# Design review: an antibody Fv against Bacteroidales lipoprotein spr

The target is lipoprotein spr from Bacteroidales, possibly a single domain of it: MFGLVYRIYRKAYRTQVSRSSEQLKAQSRKVSKSNLQEGDLVFFSNHRSSKRVGHVGIYLKDRKFIHASTGRGVIISSLDEPYYRKHWICGGRVR

The starting Fv, numbered sequentially along each chain: VH: QVQLQQSGAELVRPGTSVKVSCKASGYTFTYSVMQWIKQRPGQGLEWIGVILPYNGVTDYNANFKGKATLTADKSSSIVYMQLSSLTSDDSAVYFCARIALTSHELLYYWGQGTTLTVSS VL: DVVMTQTPLSLPVSLGDQASISCSSSQSVPDSNGNYYVHWYLQKPGQSPKLLIYKVSNRYSGVPDRFSGSGSGTYFTLKISRVEAEDLGVYFCSQEDEENTTFGGGTKLEIK

Co-folded model of the target and the binder:
């Protein structure tokens, strides 16, 4: 990934997720995984089987999203990774 | 298939402003980033800044803060660069360049350039 | 700002020669994973620049394998194993850090 792409997405992530993950979810229209578009939020729990939002990302394309990972900083991950499949709650689209 | 079409050459007076456009066609405009680069005759390249059209977030070279303003119109797939308080030092060719990542490839494409001449 | 210094400024060659262009940075700017965001571009006369090599050594799509990049720290090199007529033009290196992108001054690859 180019450094400037990483920098601008990181800045966008910080701007968009400055509020709590629960506030962001409450302010978003729910979007199913199959209907995700670039810029949609993706919400995950910290614990399996929980519906409480613990983590948020911004959907990019091809089942990839950008987010702040513990210990690795802002990275791109896939919805298909086992952890993110198990912790999936919903997508969200900001009005 | 990705193309960037920039607006035509500009001849302007010092102290005025100009707005240069870069229209993207092809794949997704919203989450591909668009940067702008300045090239003066016989000189190297200077990075101006970058915009993410999805939400208008920008990042600028400190040397161009107050000089350049980047904006985007998602409905038309156009990115604009406005240059203010023009001087002869602003005479250059200006390029837009698109960077997008897919799951399969890096897309990096430049516009054809827009020549700006600032003369009294 | 990180200054990128290219050498030589002009590189006259005969077709078929090996060419080597160097770029040094005023400071070492790896990311937290040790990656360097150093890139190489070719600008042919009357054209916009085109990406050749990104992140030191990765060839961009469609770039012939006669182009190779290497380096680390503050010193980076672009090599062309056998120069062809289509390779003539001005070569630029660039680097990215947490603040911006800076470019080298360019190297003109031209026929003797």
């Amino acid at each position: 990934m180019f450094g400037l792409v990483y920098r601008i997405y990181r800045k966008a992530y910080r701007t968009q997720v400055s509020r709590s993950s629960e506030q962001l979810k409450a302010q978003s229209r729910k979007v199913s995984k199959s209907n995700l578009q670039e810029g949609d939020l993706v919400f995950f729990s910290n614990h399996r089987s929980s519906k409480r939002v613990g983590h948020v990302g911004i959907y990019l394309k091809d089942r990839k999203f950008i987010h702040a990972s513990t210990g690795r900083g802002v990275i791109i991950s896939s919805l298909d990774e086992p952890y993110y499949r198990k912790h999936w709650i919903c997508g969200g689209r900001v009005r | 298939q990705v193309q960037l079409q920039q607006s035509g050459a500009e001849l302007v007076r010092p102290g005025t402003s100009v707005k240069v456009s870069c229209k993207a066609s092809g794949y997704t405009f919203t989450y591909s980033v668009m940067q702008w680069i300045k090239q003066r005759p016989g000189q190297g390249l200077e990075w101006i800044g970058v915009i993410l059209p999805y939400n208008g977030v920008t990042d600028y070279n400190a040397n161009f803060k107050g000089k350049a303003t980047l904006t985007a119109d998602k409905s038309s797939s156009i990115v604009y660069m406005q240059l203010s308080s023009l001087t002869s030092d602003d005479s250059a060719v200006y390029f837009c360049a698109r960077i997008a990542l897919t799951s399969h490839e890096l897309l990096y494409y430049w516009g054809q350039g827009t020549t700006l001449t600032v003369s009294s | 700002d990180v200054v990128m210094t290219q050498t030589p400024l002009s590189l006259p060659v005969s077709l078929g020669d090996q060419a080597s262009i160097s770029c040094s940075s005023s400071q070492s700017v790896p990311d937290s994973n040790g990656n360097y965001y150093v890139h190489w571009y070719l600008q042919k006369p009357g054209q916009s620049p085109k990406l050749l090599i990104y992140k030191v050594s990765n060839r961009y799509s469609g770039v012939p394998d006669r182009f190779s990049g290497s380096g680390s720290g503050t010193y980076f090199t672009l090599k062309i194993s056998r120069v062809e007529a289509e390779d003539l033009g001005v070569y630029f290196c660039s680097q990215e850090d947490e603040e911006n992108t800076t470019f080298g001054g360019g190297t003109k690859l031209e026929i003797k």

All structures and binding outcomes here are a model's predictions, not measurements.

## Light-chain Y37F

Light-chain Y37, in CDR-L1, lies against target F2 and G3. Removing its hydroxyl is predicted to be harmless but no help, so the starting design remains the reference. Phenylalanine touches the same residues, which suggests that the ring is enough for this contact.

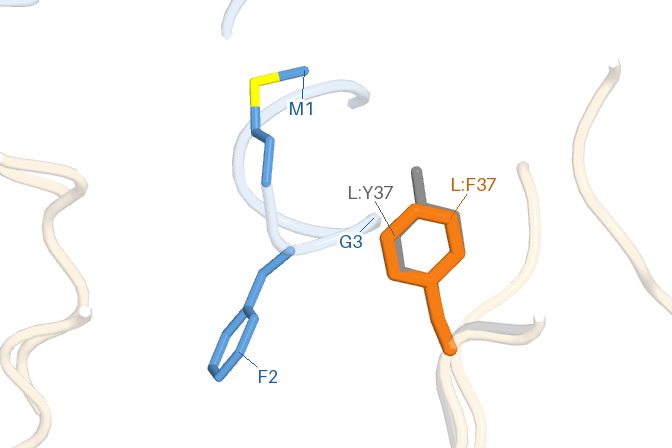
Light-chain Y37F beside target M1, F2 and G3, with the old side chain gray, the new one orange and target residues blue. In every panel, a dashed line is a polar contact in that particular model; some don't hold up in repeat predictions, and the text doesn't count them.

## Light-chain D97L

In CDR-L3, light-chain D97 hydrogen-bonds to target R7 through its backbone. Predicted affinity holds about level with leucine, and the mutation is dropped. Leucine only grazes R7, and the salt bridge from light-chain E98 to target R10 disappears, so neither polar link seems essential here.

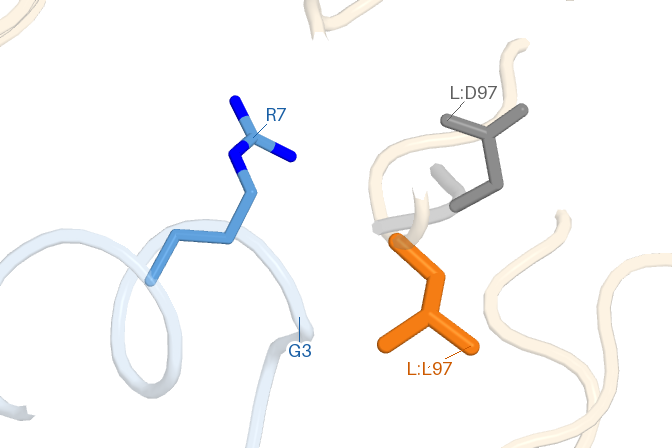
Light-chain D97L with target G3 and R7.

## Heavy-chain T102D

Heavy-chain T102, in CDR-H3, just brushes target D62. By the model, the aspartate mutant is about as likely to bind, and the reference stands. The new carboxylate scarcely reaches target K61, probably too marginal a contact for the opposite charges to matter.

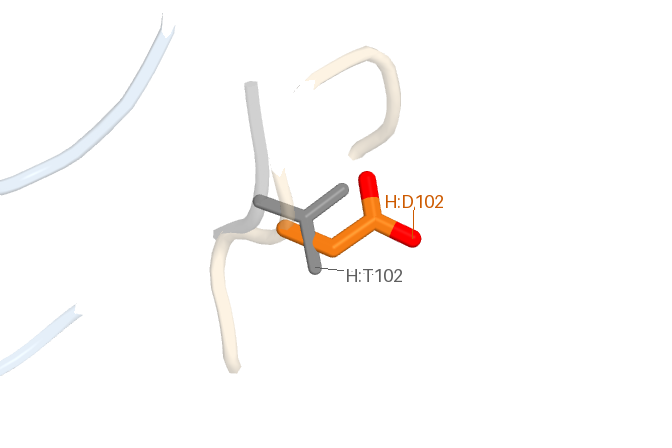
Heavy-chain T102D, with no target residue near enough to draw.

## Heavy-chain L52F

Heavy-chain L52, in CDR-H2, rests against target Y9. Phenylalanine brings a predicted gain, and this mutant becomes the reference.

The ring keeps Y9 and also reaches target A12 and I66. Heavy-chain T30, Y31 and V33 pick up target E38, K64 and Y9 respectively, while light-chain Y37 loses target G3. The larger hydrophobic side chain plausibly fills space between the target's N-terminal helix and the strand carrying I66.

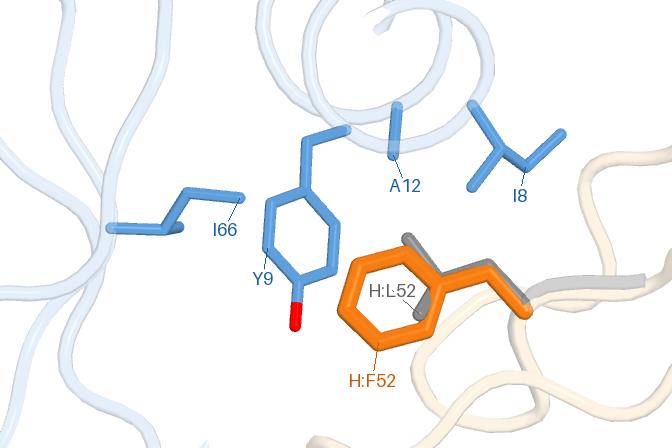
Heavy-chain L52F among target I8, Y9, A12 and I66.

## Heavy-chain Y54F

In the reference, heavy-chain Y54 of CDR-H2 hydrogen-bonds to target Q16 and sits against E38, G39, I58 and L60. Predicted affinity rises with phenylalanine, and the mutation is carried forward.

The ring keeps these neighbors and gives up only the bond to Q16. A partly buried hydroxyl may cost more in lost hydration than its hydrogen bond repays.

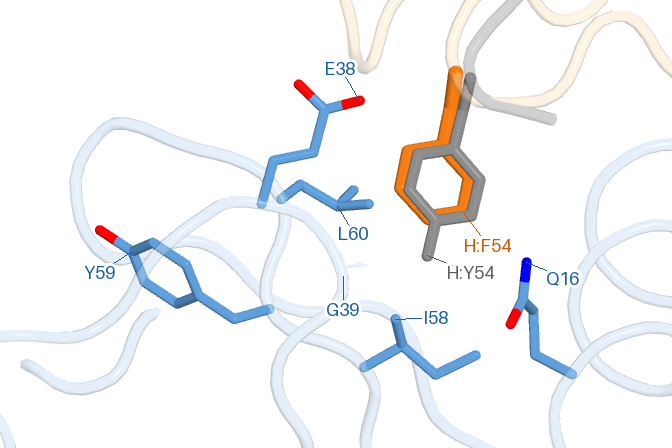
Heavy-chain Y54F near target Q16, E38, G39, I58 and L60.

## Heavy-chain L106K

Heavy-chain L106, in CDR-H3, makes a hydrophobic contact with target F2. Lysine is predicted to be helpful and joins the reference.

It has no stable target contact of its own. Elsewhere, heavy-chain L101 settles against target I76 and forms a backbone-to-backbone hydrogen bond with it, and heavy-chain N55 hydrogen-bonds to target Y13. Heavy-chain V33 loses target I8 and Y9, and heavy-chain F52 also loses Y9. The benefit looks indirect: a side chain that prefers water may let the loop move toward the target strand.

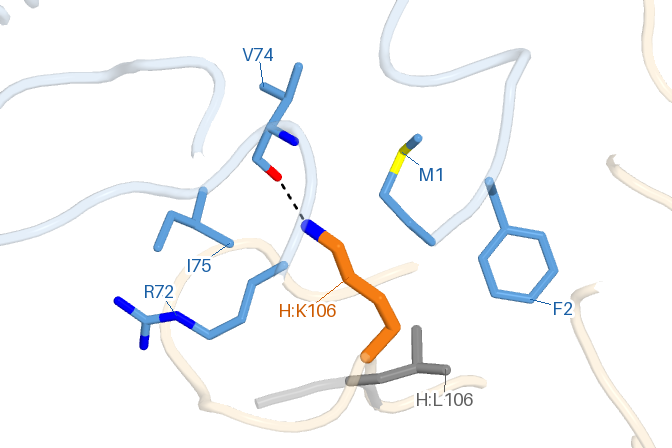
Heavy-chain L106K with target M1, F2, R72, V74 and I75.

## Light-chain E96F

Light-chain E96, in CDR-L3, touches target F2 and G3 and hydrogen-bonds to the backbone of G3 and L4. Phenylalanine causes a large predicted loss and is not kept.

The model cannot place this mutant reliably, so its contacts are unknown. Glutamate probably caps the exposed backbone amides at the start of the target helix, which a phenyl ring cannot do.

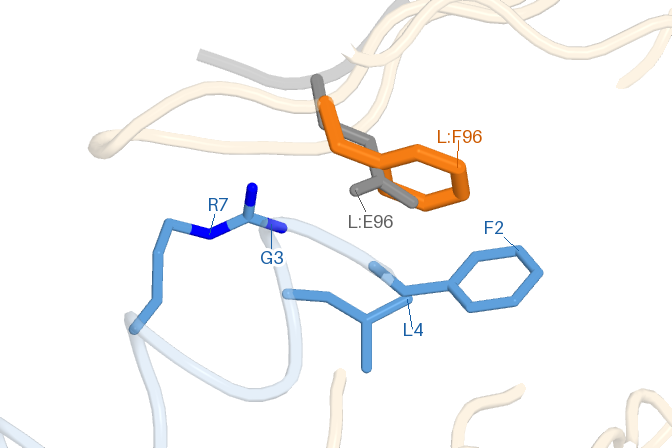
Light-chain E96F beside target F2, G3, L4 and R7.

## Light-chain T101Y

Further along CDR-L3, light-chain T101 hydrogen-bonds to target R7. With tyrosine, the Fv is far less likely to bind, by the model, so threonine stays. No dependable complex emerges; the bulky ring may crowd a site where a short side chain positions its hydroxyl well.

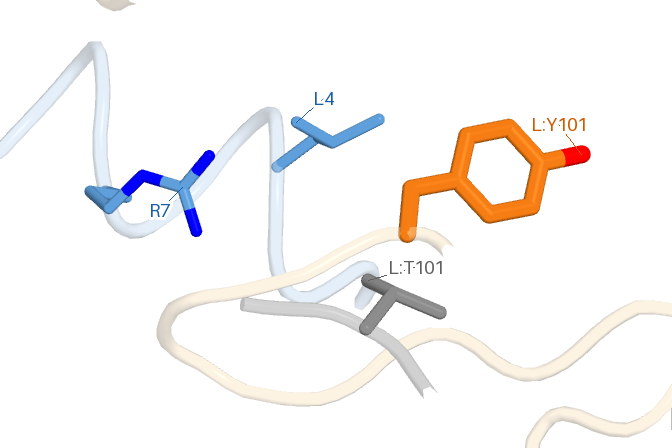
Light-chain T101Y with target L4 and R7.

## Light-chain E96V

This mutation puts a small, branched side chain in place of light-chain E96, which contacts target F2 and bonds to the backbone of G3 and L4. Predicted affinity falls sharply, and the reference keeps glutamate.

The binding geometry is again uncertain. Since small and large hydrophobic residues both fare badly, the missing carboxylate is a likelier cause than bulk alone.

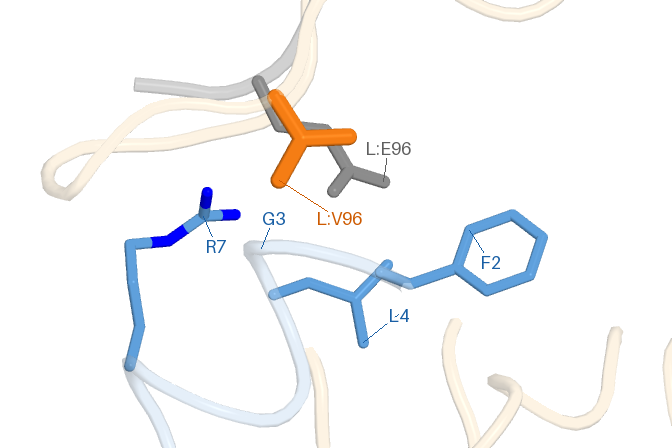
Light-chain E96V beside target F2, G3, L4 and R7.

## Heavy-chain Y108W

Heavy-chain Y108, in CDR-H3, leans on target F2. Tryptophan is predicted to be very harmful and is discarded. The model finds no convincing arrangement for the complex, so contacts cannot explain the result, though the space around F2 may be too tight for an indole.

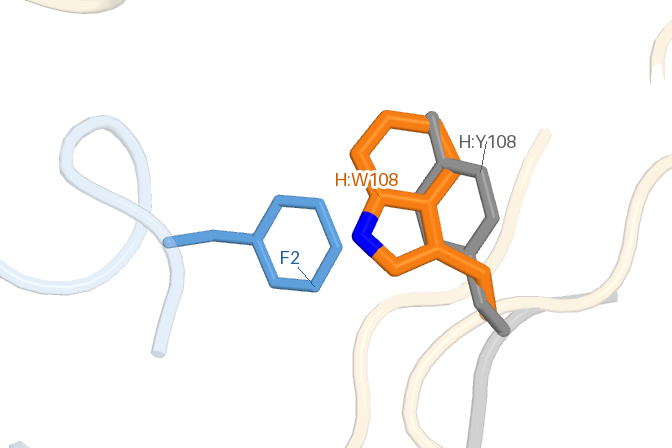
Heavy-chain Y108W next to target F2.

## Light-chain E99D

Light-chain E99, in CDR-L3, makes only glancing contact with target R7. Shortening it to aspartate yields a predicted gain, and the mutant becomes the reference.

Aspartate touches R7 just as lightly, and heavy-chain L101 loses target V5, so the contacts do not explain the improvement. The shorter acid might suit the loop's shape while preserving its charge.

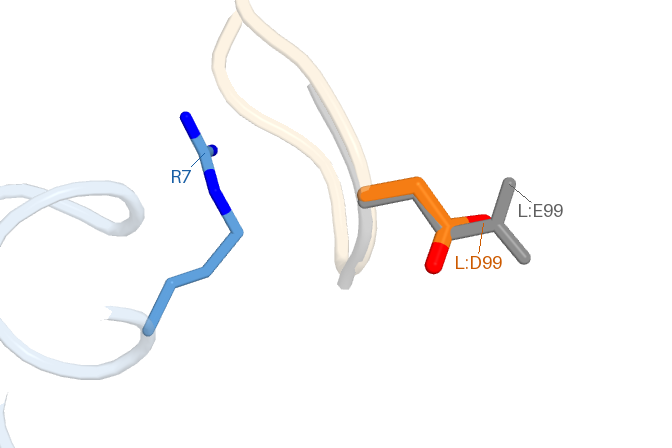
Light-chain E99D near target R7.

## Heavy-chain F54L

Heavy-chain F54 now lies against target E38, L60 and K61. Leucine produces a large predicted loss, and phenylalanine is retained.

Leucine still meets target E38, G39, I58 and L60, and heavy-chain T30 and Y31 gain hydrogen bonds to target E38 and the K61 backbone respectively. However, heavy-chain V57 loses target I8, and light-chain Y37 and Y54 lose target M1. Together with Y54F, this suggests that a flat, nonpolar ring seats the Fv best.

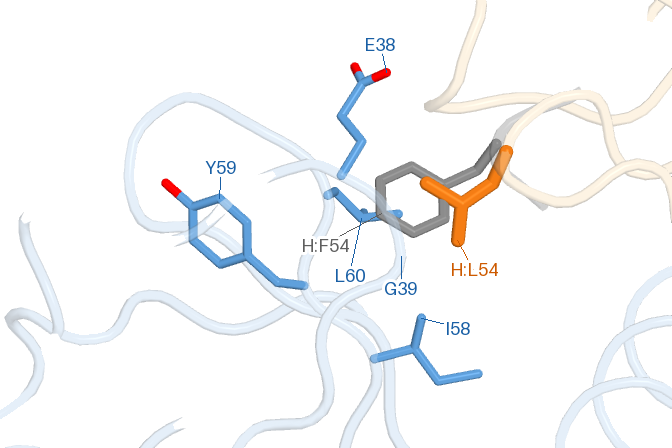
Heavy-chain F54L among target E38, G39, I58, Y59 and L60.

## Heavy-chain K106P

Heavy-chain K106 has no persistent partner on the target. Predicted affinity drops steeply with proline, so lysine remains.

Proline restores this position's contact with target F2, but the Fv shifts. Heavy-chain Y31 and V33 gain target Y9, and heavy-chain W47 gains target L4, while heavy-chain F54, N55 and I99 lose target K61, Y13 and L4 respectively. Proline's constrained backbone probably reshapes CDR-H3. As with the original leucine, touching F2 from here offers no evident advantage.

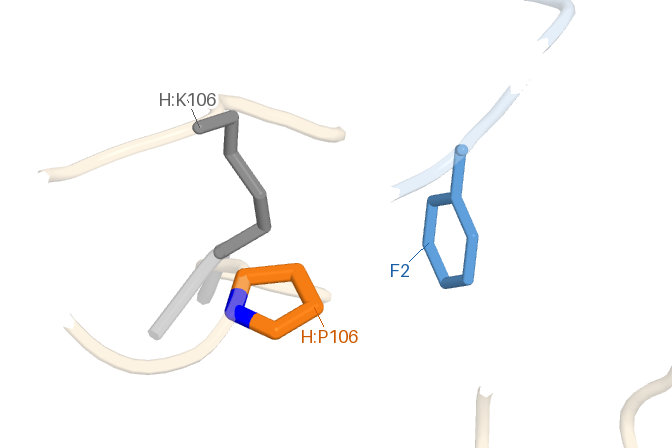
Heavy-chain K106P with target F2.

## Heavy-chain T102W

In the current reference, heavy-chain T102 only skims target I76. The model makes the tryptophan mutant much less likely to bind, and it is set aside.

The indole lies against target K64 and I76. Heavy-chain Y31 trades I76 for target Y9, L60 and K61, while heavy-chain F52 and F54 lose target I66 and K61 respectively. Aspartate was tolerated in the starting design, so the trouble is probably bulk that displaces useful contacts.

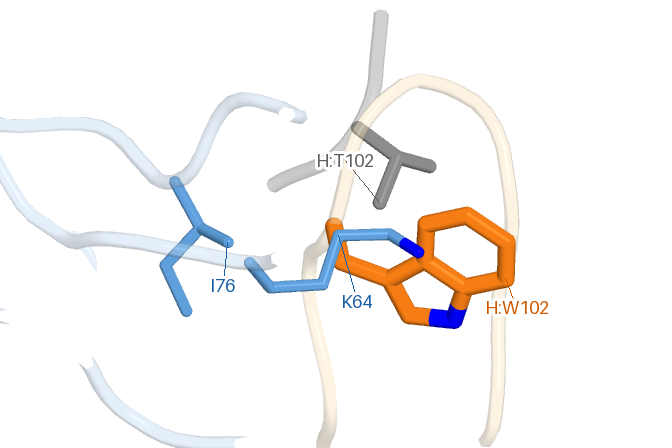
Heavy-chain T102W beside target K64 and I76.

## Heavy-chain I99P

Heavy-chain I99, in CDR-H3, nestles among target F2, L4 and V5. Proline is predicted to be severely harmful, leaving the reference unchanged. There is no trustworthy structure to inspect, but proline probably both reduces hydrophobic reach and distorts the base of the loop.

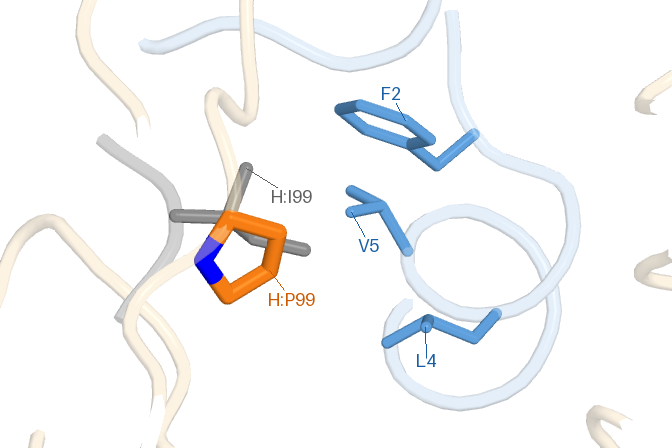
Heavy-chain I99P with target F2, L4 and V5.

## Heavy-chain L52F/Y54F/L106K with light-chain E99D

The best design overall combines these mutations. It shows a large predicted gain over the start, and its interface is modelled with confidence.

Its sequence: VH: QVQLQQSGAELVRPGTSVKVSCKASGYTFTYSVMQWIKQRPGQGLEWIGVIFPFNGVTDYNANFKGKATLTADKSSSIVYMQLSSLTSDDSAVYFCARIALTSHEKLYYWGQGTTLTVSS VL: DVVMTQTPLSLPVSLGDQASISCSSSQSVPDSNGNYYVHWYLQKPGQSPKLLIYKVSNRYSGVPDRFSGSGSGTYFTLKISRVEAEDLGVYFCSQEDEDNTTFGGGTKLEIK

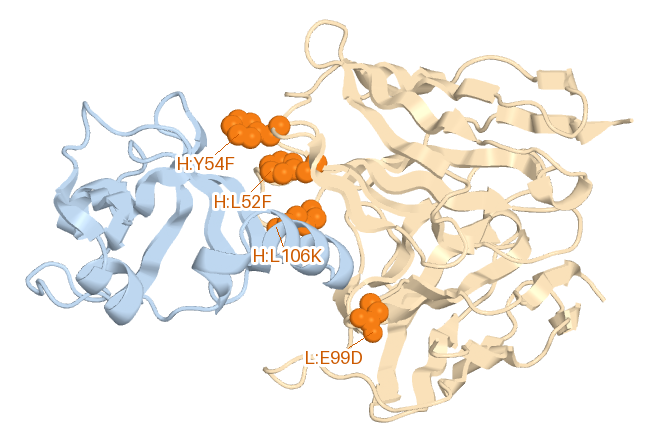
The whole complex, with the target pale blue, the Fv pale orange, and heavy-chain L52F/Y54F/L106K and light-chain E99D as orange spheres.

## What this target wants from a binder

The predictions favor a close fit around the target's N-terminus and first helix. Target F2 is enclosed by heavy-chain I99 and Y108 and light-chain Y37 and H39, while aliphatic heavy-chain V50, V57 and I99 cover the helix's hydrophobic face. Light-chain 96 appears to need a carboxylate for the start of the helix, and light-chain 101 a small hydrogen-bonding residue for target R7. Heavy-chain D59 forms a salt bridge with R7, though no mutant tests it.

Beside the helix, the model prefers phenylalanine at heavy-chain 52 and 54, facing target I66 and L60 respectively. It also favors lysine at heavy-chain 106, perhaps because heavy-chain L101 can then pair with target I76, and aspartate at light-chain 99, for unclear reasons.

The predictions argue against hydrophobic residues at light-chain 96, leucine at heavy-chain 54, proline at heavy-chain 99 or 106, and added aromatic bulk at light-chain 101 or heavy-chain 102 and 108. A new local contact can come at the expense of others, so each mutation is best judged across the whole modelled interface.